# Changes to a nanobody directed at a TIGR02450 family Trp-rich protein

The target was a TIGR02450 family Trp-rich protein from Betaproteobacteria.

Target sequence: MNPLNPKKLLLTKWTAVTPVAKQKHFLVSRVVQPDLPTDPIELVELEAVFSKATQIMPWRDLQDEGVWKQGWV

Starting nanobody (the binder, numbered sequentially along its chain): QLQLVESGGGLVQAGGSLRLSCTASGFSRYMGWFRQGPGKEREFVASISSRTGSTYYADSVKGRFTISRDNAKNTLYLQMNSLKSEDTAVYYCAAGIFLYSTDAEWWQYWGKGTRVTVSS

Here is the predicted structure of the unmutated complex.
């Protein structure tokens, strides 16, 4: 399990271990701000590099090494 | 390769209930249900996180349908209550990596579907 700091995820690069919608490489395009500033960050937006399509997901999903690898590999 | 097999479809009267099942051959982070009615595009119904149990529903089924999962059996369920004729469709089980995606192209694995017909 890789420790991650959601405040430092913006623009980090990620690879889906199994491509989806023909997309393999993603970057964190946005860290979704909670409604209250004291609430924890829960969500990020990932952008597929080639299509520019975006998906909202819990940032903790990036800790799953069976699904995500750090970097564009 | 993940295999998904749906069951539980059938004919039911409006106002009735039906429970769909989907058995998976392995683990997937997110599972969900889509449906395709006559002459319509395939549409999102519901999704669930296999790890946390968090759910997401299409507005048209909120309060009537409940998605759930038995992780020990690798089985996904859809409890459908207060059925309407508009719910008539082939229901597909899907597996993917994005809980909130309502676009079918972002779902990686698919079953062959089970038909639900809601009669008046």
């Amino acid at each position: 399990m890789n420790p991650l700091n959601p405040k430092k995820l913006l623009l980090t690069k990620w690879t889906a271990v199994t491509p989806v919608a023909k997309q393999k490489h993603f970057l964190v395009s946005r860290v979704v701000q909670p409604d209250l500033p004291t609430d924890p960050i829960e969500l990020v937006e990932l952008e597929a590099v080639f299509s520019k399509a975006t998906q909202i997901m819990p940032w903790r999903d990036l800790q799953d090494e069976g699904v995500w690898k750090q970097g564009w590999v | 390769q993940l295999q998904l097999v749906e069951s539980g479809g059938g004919l039911v009267q409006a106002g009735g209930s039906l429970r769909l099942s989907c058995t998976a051959s392995g683990f997937s982070r997110y599972m969900g249900w889509f449906r395709q009615g006559p002459g319509k595009e395939r549409e999102f119904v519901a999704s669930i996180s296999s790890r946390t149990g968090s759910t997401y529903y299409a507005d048209s089924v909120k309060g009537r349908f409940t998605i759930s999962r038995d992780n020990a059996k690798n089985t996904l369920y859809l409890q459908m209550n207060s059925l309407k004729s508009e719910d008539t469709a082939v229901y597909y089980c899907a597996a993917g990596i994005f809980l909130y995606s309502t676009d079918a192209e972002w779902w990686q694995y698919w079953g062959k579907g089970t038909r639900v017909t809601v009669s008046s």

All structures and binding effects described here were predicted by computation, not measured.

## CDR3 and CDR2 near target Gln55, Asp64 and Thr18

Trial 1 made S101T in the binder's CDR3 loop and ranked lower than the starting design, which remained the baseline. Binder Ser101 had only grazed target Gln55. Threonine keeps the hydroxyl and adds a methyl group beside the backbone, but the variant could not be placed reliably on the target, so its contacts offered no explanation.

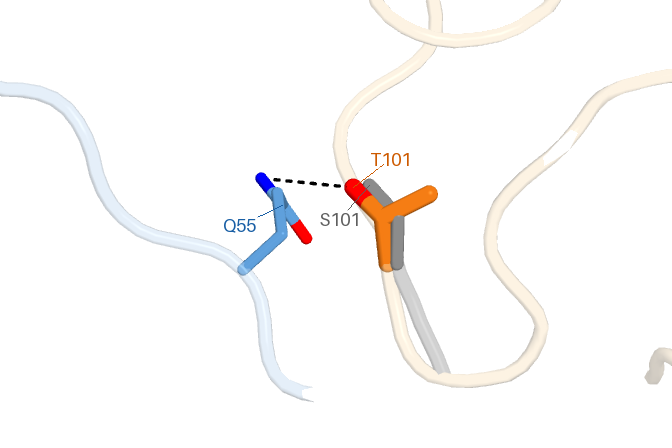
S101T beside target Gln55, with the old side chain in gray, the new one in orange and the target in blue. The close-ups each come from a single predicted structure, whose polar contacts are dashed; the discussion ignores those that don't recur across predictions.

With R51Y in CDR2, trial 2 ranked higher and became the baseline. Binder Arg51 had made no consistent contact, whereas Tyr51 brushed target Asp64. So light a touch does little to explain the gain, although replacing a flexible, charged side chain with a neutral ring may have suited the loop.

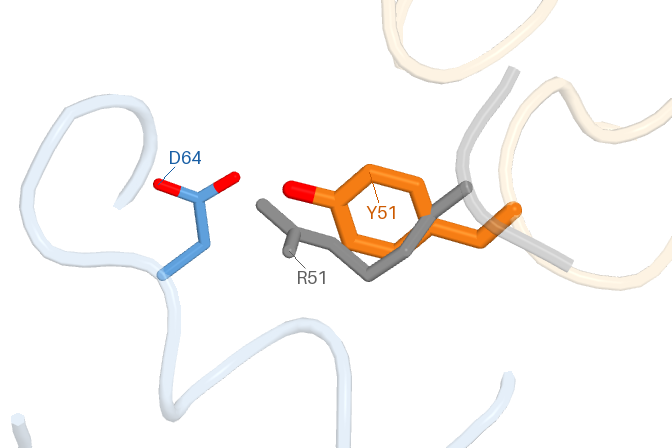
R51Y and target Asp64.

Q108V, near the end of CDR3, ranked lower in trial 3 and was dropped. Binder Gln108 had rested against target Val20 and formed a hydrogen bond with the backbone of target Thr18. Valine kept the Val20 contact, but its side chain cannot form hydrogen bonds, which probably accounted for the decline.

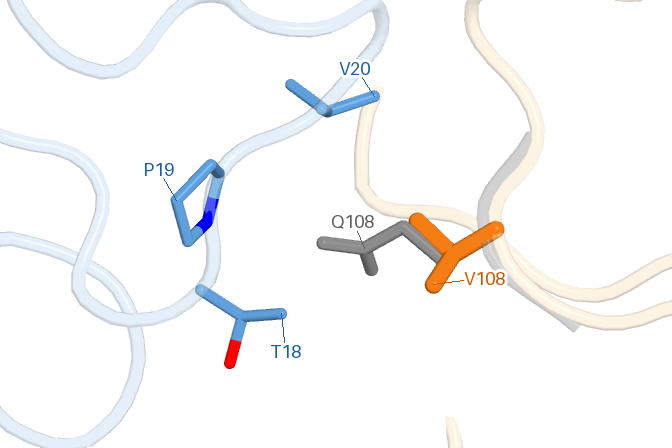
Q108V with target Thr18, Pro19 and Val20.

Trial 4 combined Y51R+T52W+S101T across CDR2 and CDR3, and it ranked far lower. In the baseline, binder Tyr51 and Ser101 lightly touched target Asp64 and Gln55, respectively, while binder Thr52 had no regular partner. The variant gave no dependable complex. Undoing R51Y may have contributed, but the effects could not be separated, and none of the changes was kept.

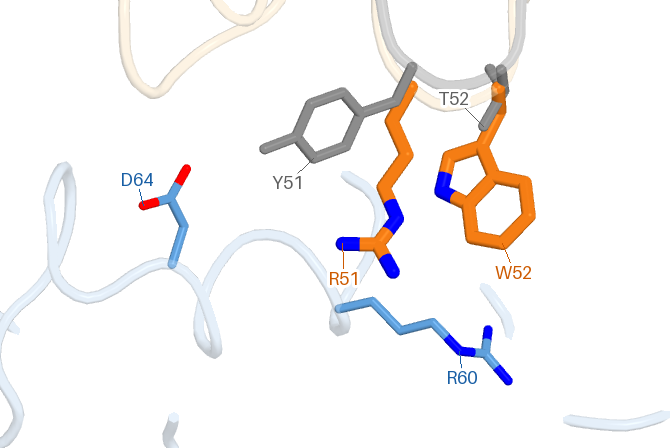
T52W and Y51R laid onto the earlier design's pose, with target Arg60 and Asp64.

In trial 5, S101T alone ranked far lower than the R51Y baseline and was discarded. As in trial 1, a design in which binder Ser101 skimmed target Gln55 gave way to one of uncertain placement. A branched side chain may have fitted poorly in this version of CDR3.

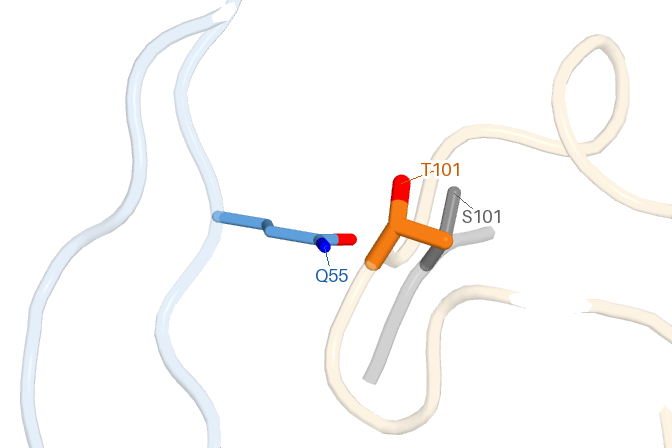
S101T next to target Gln55.

## CDR3 against the surface around target Val20, Phe26 and Trp68

The CDR3 changes I97M+F98L+S101L ranked far lower in trial 6, leaving the baseline in place. Binder Ile97 had lain against target Val67 and Trp68, and binder Phe98 against target Phe26, Gln55, Met57 and Trp68, while binder Ser101 just reached Gln55. All the replacements were hydrophobic, yet no reliable arrangement emerged. This suggested that shape mattered as well as nonpolar character, without singling out one change.

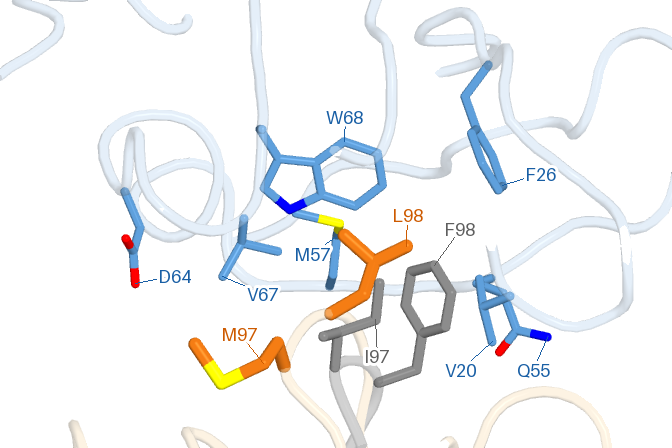
F98L and I97M overlaid on the earlier design's pose, with target residues including Phe26, Met57, Val67 and Trp68.

Trial 7 tested I97L, which ranked lower and was not retained. Binder Leu97 preserved the contacts with target Val67 and Trp68 and also reached target Val20, but binder Trp106 lost its contact with target Gln23. Moving the branch point of the side chain may have disturbed packing elsewhere in the loop.

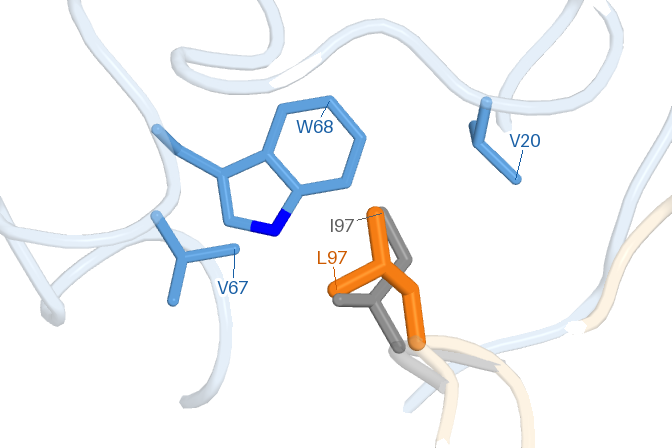
I97L among target Val20, Val67 and Trp68.

When trial 8 introduced W106S in CDR3, the design ranked far lower and was set aside. The indole of binder Trp106 had spread across target Val20, Ala21, Gln23, Phe26, Ala53 and Gln55. With serine, the binder had no well-defined position, plausibly because a small polar side chain could not cover the nonpolar part of that surface.

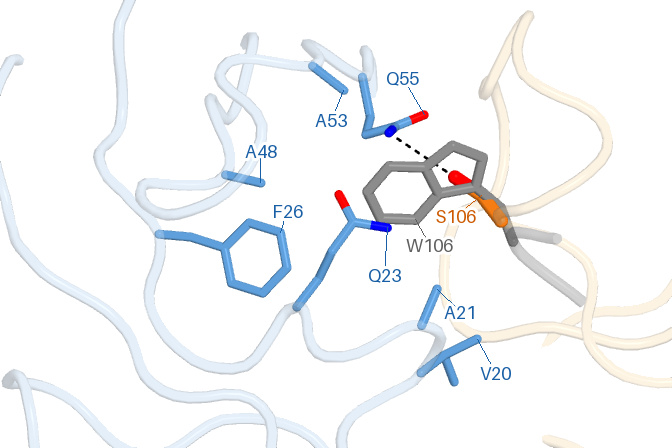
W106S with target residues including Val20, Ala21, Gln23, Phe26, Ala53 and Gln55.

S101N ranked lower in trial 9, so the baseline still carried only R51Y. Binder Asn101 formed a hydrogen bond with target Gln55, which serine had scarcely reached, and binder Glu105 gained a backbone-to-backbone hydrogen bond with target Ala21. However, binder Trp106 no longer lay against Gln55. The new bonds may not have repaid the lost packing and the cost of taking polar groups out of water.

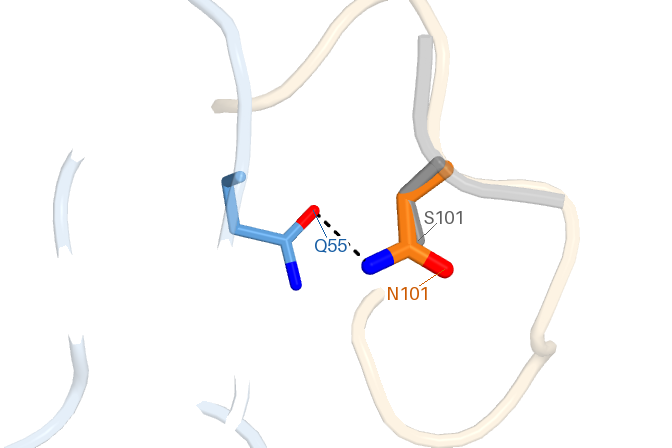
S101N and target Gln55.

Trial 10, F98I, ranked far lower and was not carried forward. Binder Phe98 had sat among target Phe26, Gln55, Met57 and Trp68, all strand residues. Aromatic rings and methionine are favorable partners for a flat phenyl ring. The shorter, branched isoleucine probably could not fill the same space, and the variant produced no trustworthy complex.

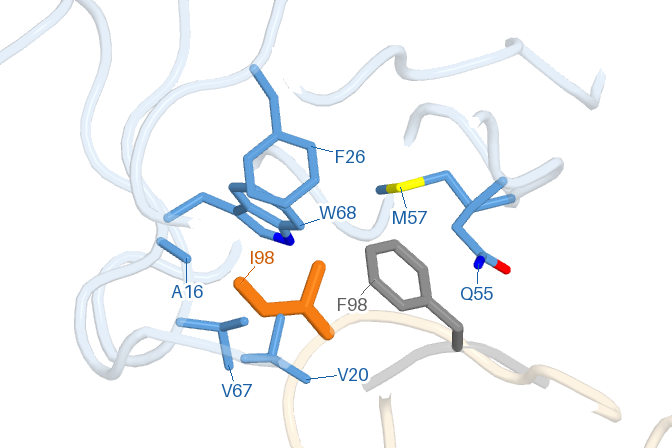
F98I superimposed on the earlier design's pose, with target residues including Phe26, Gln55, Met57 and Trp68.

## CDR2 and CDR3 along the target's Thr54–Asp61 strand and helix

Trial 11 combined T52W+S101T+W106L across CDR2 and CDR3, and it ranked higher, becoming the baseline. Where binder Thr52 had lacked a steady partner, Trp52 lay against target Pro58 and Arg60 and formed a hydrogen bond with target Asp61. Tryptophan offers both a broad face and a hydrogen-bond donor for such a site. Binder Thr101 settled against target Gln55, while binder Leu106 kept only target Val20 from the former Trp106 footprint.

The binder also shifted on the target. Its Tyr30, Tyr56 and Ile97 gained contacts with target Pro58, Ile56 and Val20, respectively. Binder Arg29 stopped packing against target Asp64, and Ile97 left target Val67 and Trp68. The shift may explain why S101T, unfavorable alone, was tolerated here, but this trial could not assign the gain to any one change.

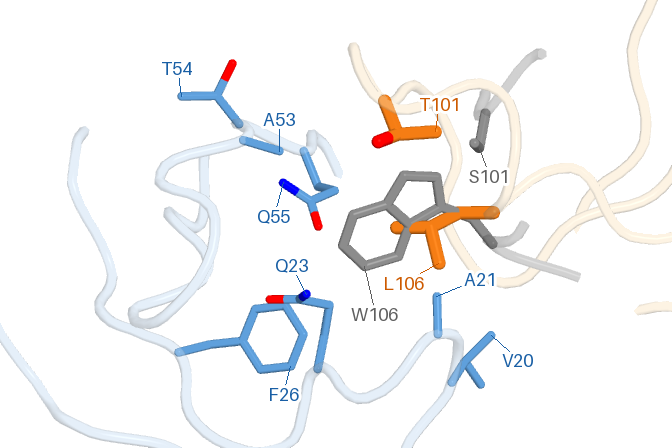
W106L and S101T with target residues including Val20, Phe26, Thr54 and Gln55.

In trial 12, the CDR3 changes I97V+L99I+Y100H ranked far lower and were dropped. Binder Ile97 had contacted target Val20, and binder Leu99 target Leu43. Both Leu99 and binder Tyr100 had packed against target Ile56 and formed main-chain hydrogen bonds with it, as paired strands do. The variant's placement was unresolved. Reshaping these side chains together may have weakened the packing that supported the backbone pairing.

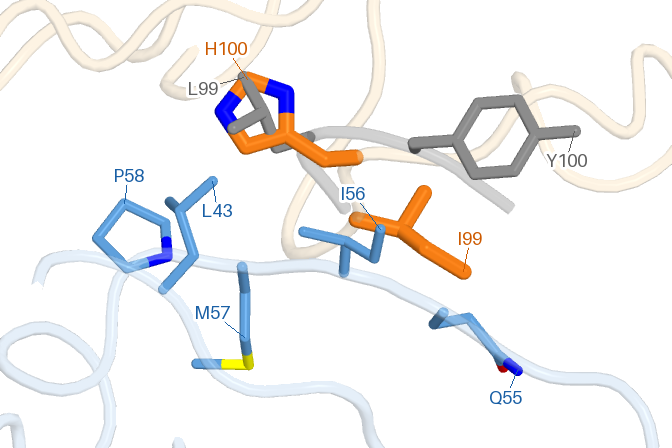
L99I and Y100H laid onto the earlier design's pose, with target Leu43 and Gln55 through Pro58.

T102K in CDR3 ranked higher in trial 13 and joined the baseline. Binder Thr102 had been hydrogen-bonded to the backbone of target Thr54 through its own backbone and side chain. Lys102 made no lasting contact, and binder Thr101 also lost its packing against target Gln55. These losses did not explain the improvement, although lysine is generally well suited to an exposed position.

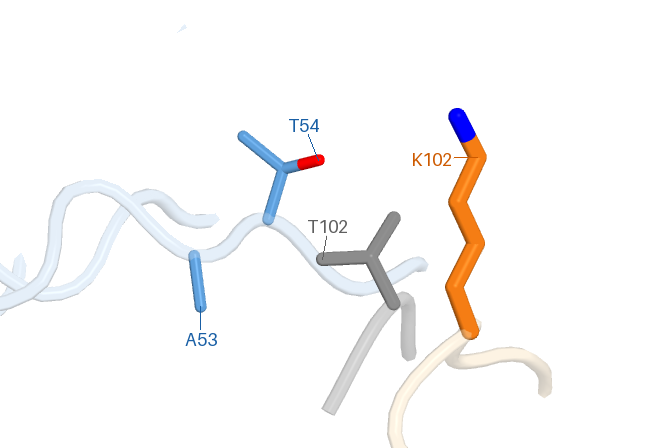
T102K near target Ala53 and Thr54.

Against that baseline, F98L ranked far lower in trial 14, and phenylalanine was retained. Binder Phe98 had been surrounded by target Val20, Phe26, Gln55, Met57 and Trp68, whereas the leucine variant could not be positioned with any certainty. Together with F98I, this suggested that the site needed the size and flatness of a ring both before and after the shift.

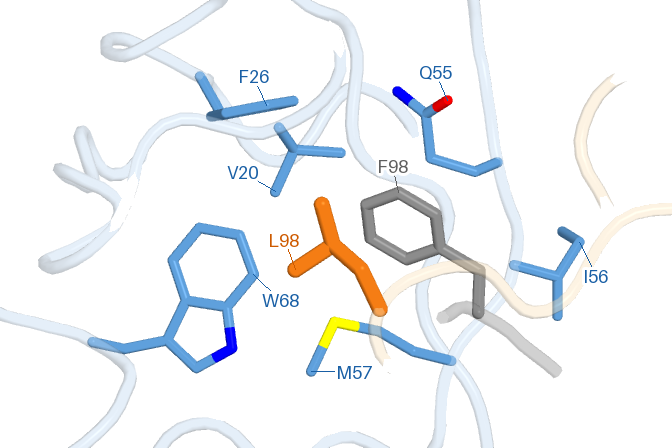
F98L overlaid on the earlier design's pose, with target residues including Val20, Phe26, Met57 and Trp68.

Trial 15 made Y56V+I97R+L99M, at the edge of CDR2 and in CDR3, and ranked far lower, so the baseline stood. Binder Tyr56 had contacted target Ile56, binder Ile97 target Val20, and binder Leu99 target Leu43, Ile56 and Pro58. No convincing complex was obtained. Losing a ring, placing a charge by a nonpolar surface or putting a more flexible side chain on the paired backbone could each have contributed.

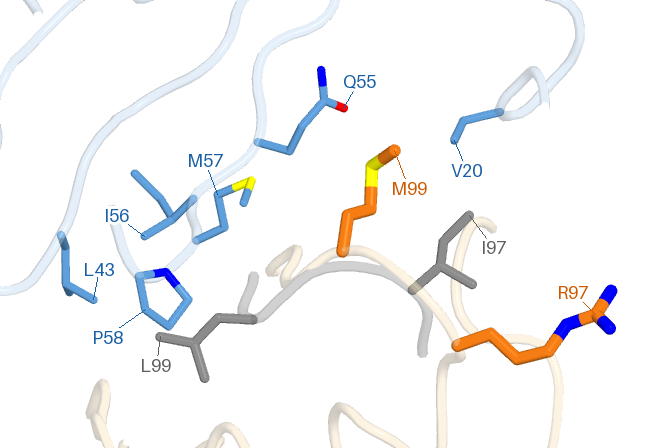
L99M and I97R superimposed on the earlier design's pose, with target residues including Val20, Leu43, Ile56 and Pro58.

The CDR2 reversion W52T ranked lower in trial 16 and was not kept. Binder Thr52 still touched target Arg60 but lacked the hydrogen bond that Trp52 had made with target Asp61. This isolated a benefit of tryptophan in this background, probably because the indole could reach the carboxylate while lying against the arginine.

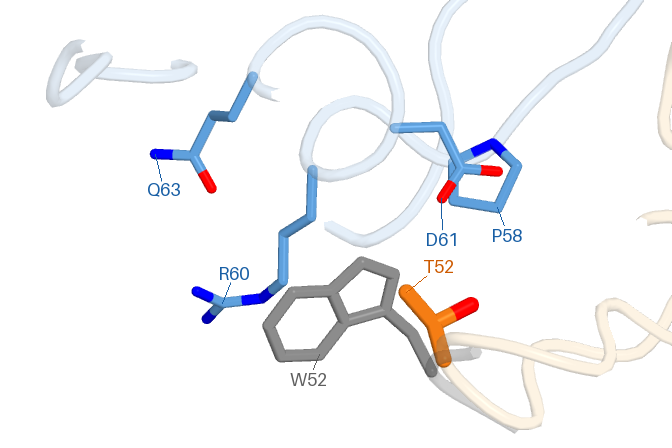
W52T with target Pro58, Arg60, Asp61 and Gln63.

## The whole interface

The best design carried R51Y+T52W+S101T+T102K+W106L. It ranked far higher than the starting design, and its interface was predicted with confidence.

Final sequence: QLQLVESGGGLVQAGGSLRLSCTASGFSRYMGWFRQGPGKEREFVASISSYWGSTYYADSVKGRFTISRDNAKNTLYLQMNSLKSEDTAVYYCAAGIFLYTKDAELWQYWGKGTRVTVSS

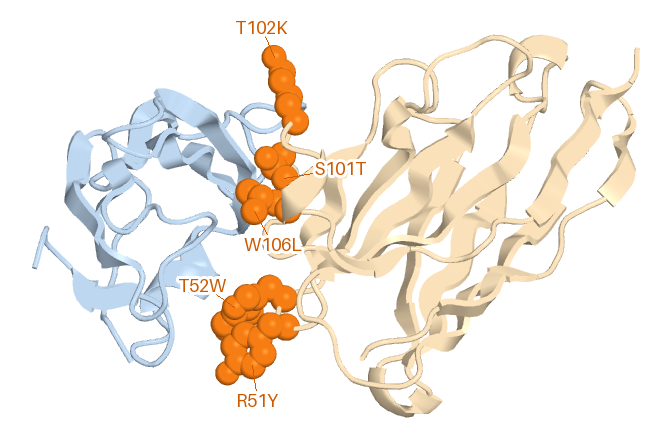
The final complex, with the target in pale blue, the binder in pale orange and the side chains that differ from the start as orange spheres.

The predictions favored a hydrophobic CDR3 segment at the center of the interface. Binder position 98 called for the aromatic phenylalanine, set among target Val20, Phe26, Gln55, Met57 and Trp68. Binder Leu99 and Tyr100 supplied packing and backbone pairing at target Ile56, although neither was changed alone. Nonpolar side chains at binder positions 97 and 106 covered target Val20, with leucine sufficient at 106 in the shifted arrangement.

Around this center, the predictions favored tryptophan at binder position 52, against target Arg60 and Asp61. Binder Arg29 formed salt bridges with target Asp61 and Asp64, binder Tyr30 and Ser54 formed hydrogen bonds with target Asp61 and Glu42, respectively, and binder Tyr56 lay against target Ile56. Binder Tyr51 and Lys102 were preferred without a clear explanation from contacts, and polar glutamine was preferred to valine at position 108.

The changes to avoid, by these predictions, were aliphatic replacements of binder Phe98, serine at 106, leucine at 97 and several simultaneous changes within 97–100. Replacing binder Ser101 on its own was also disfavored, even when it added a hydrogen bond, and threonine was accepted there only alongside T52W+W106L.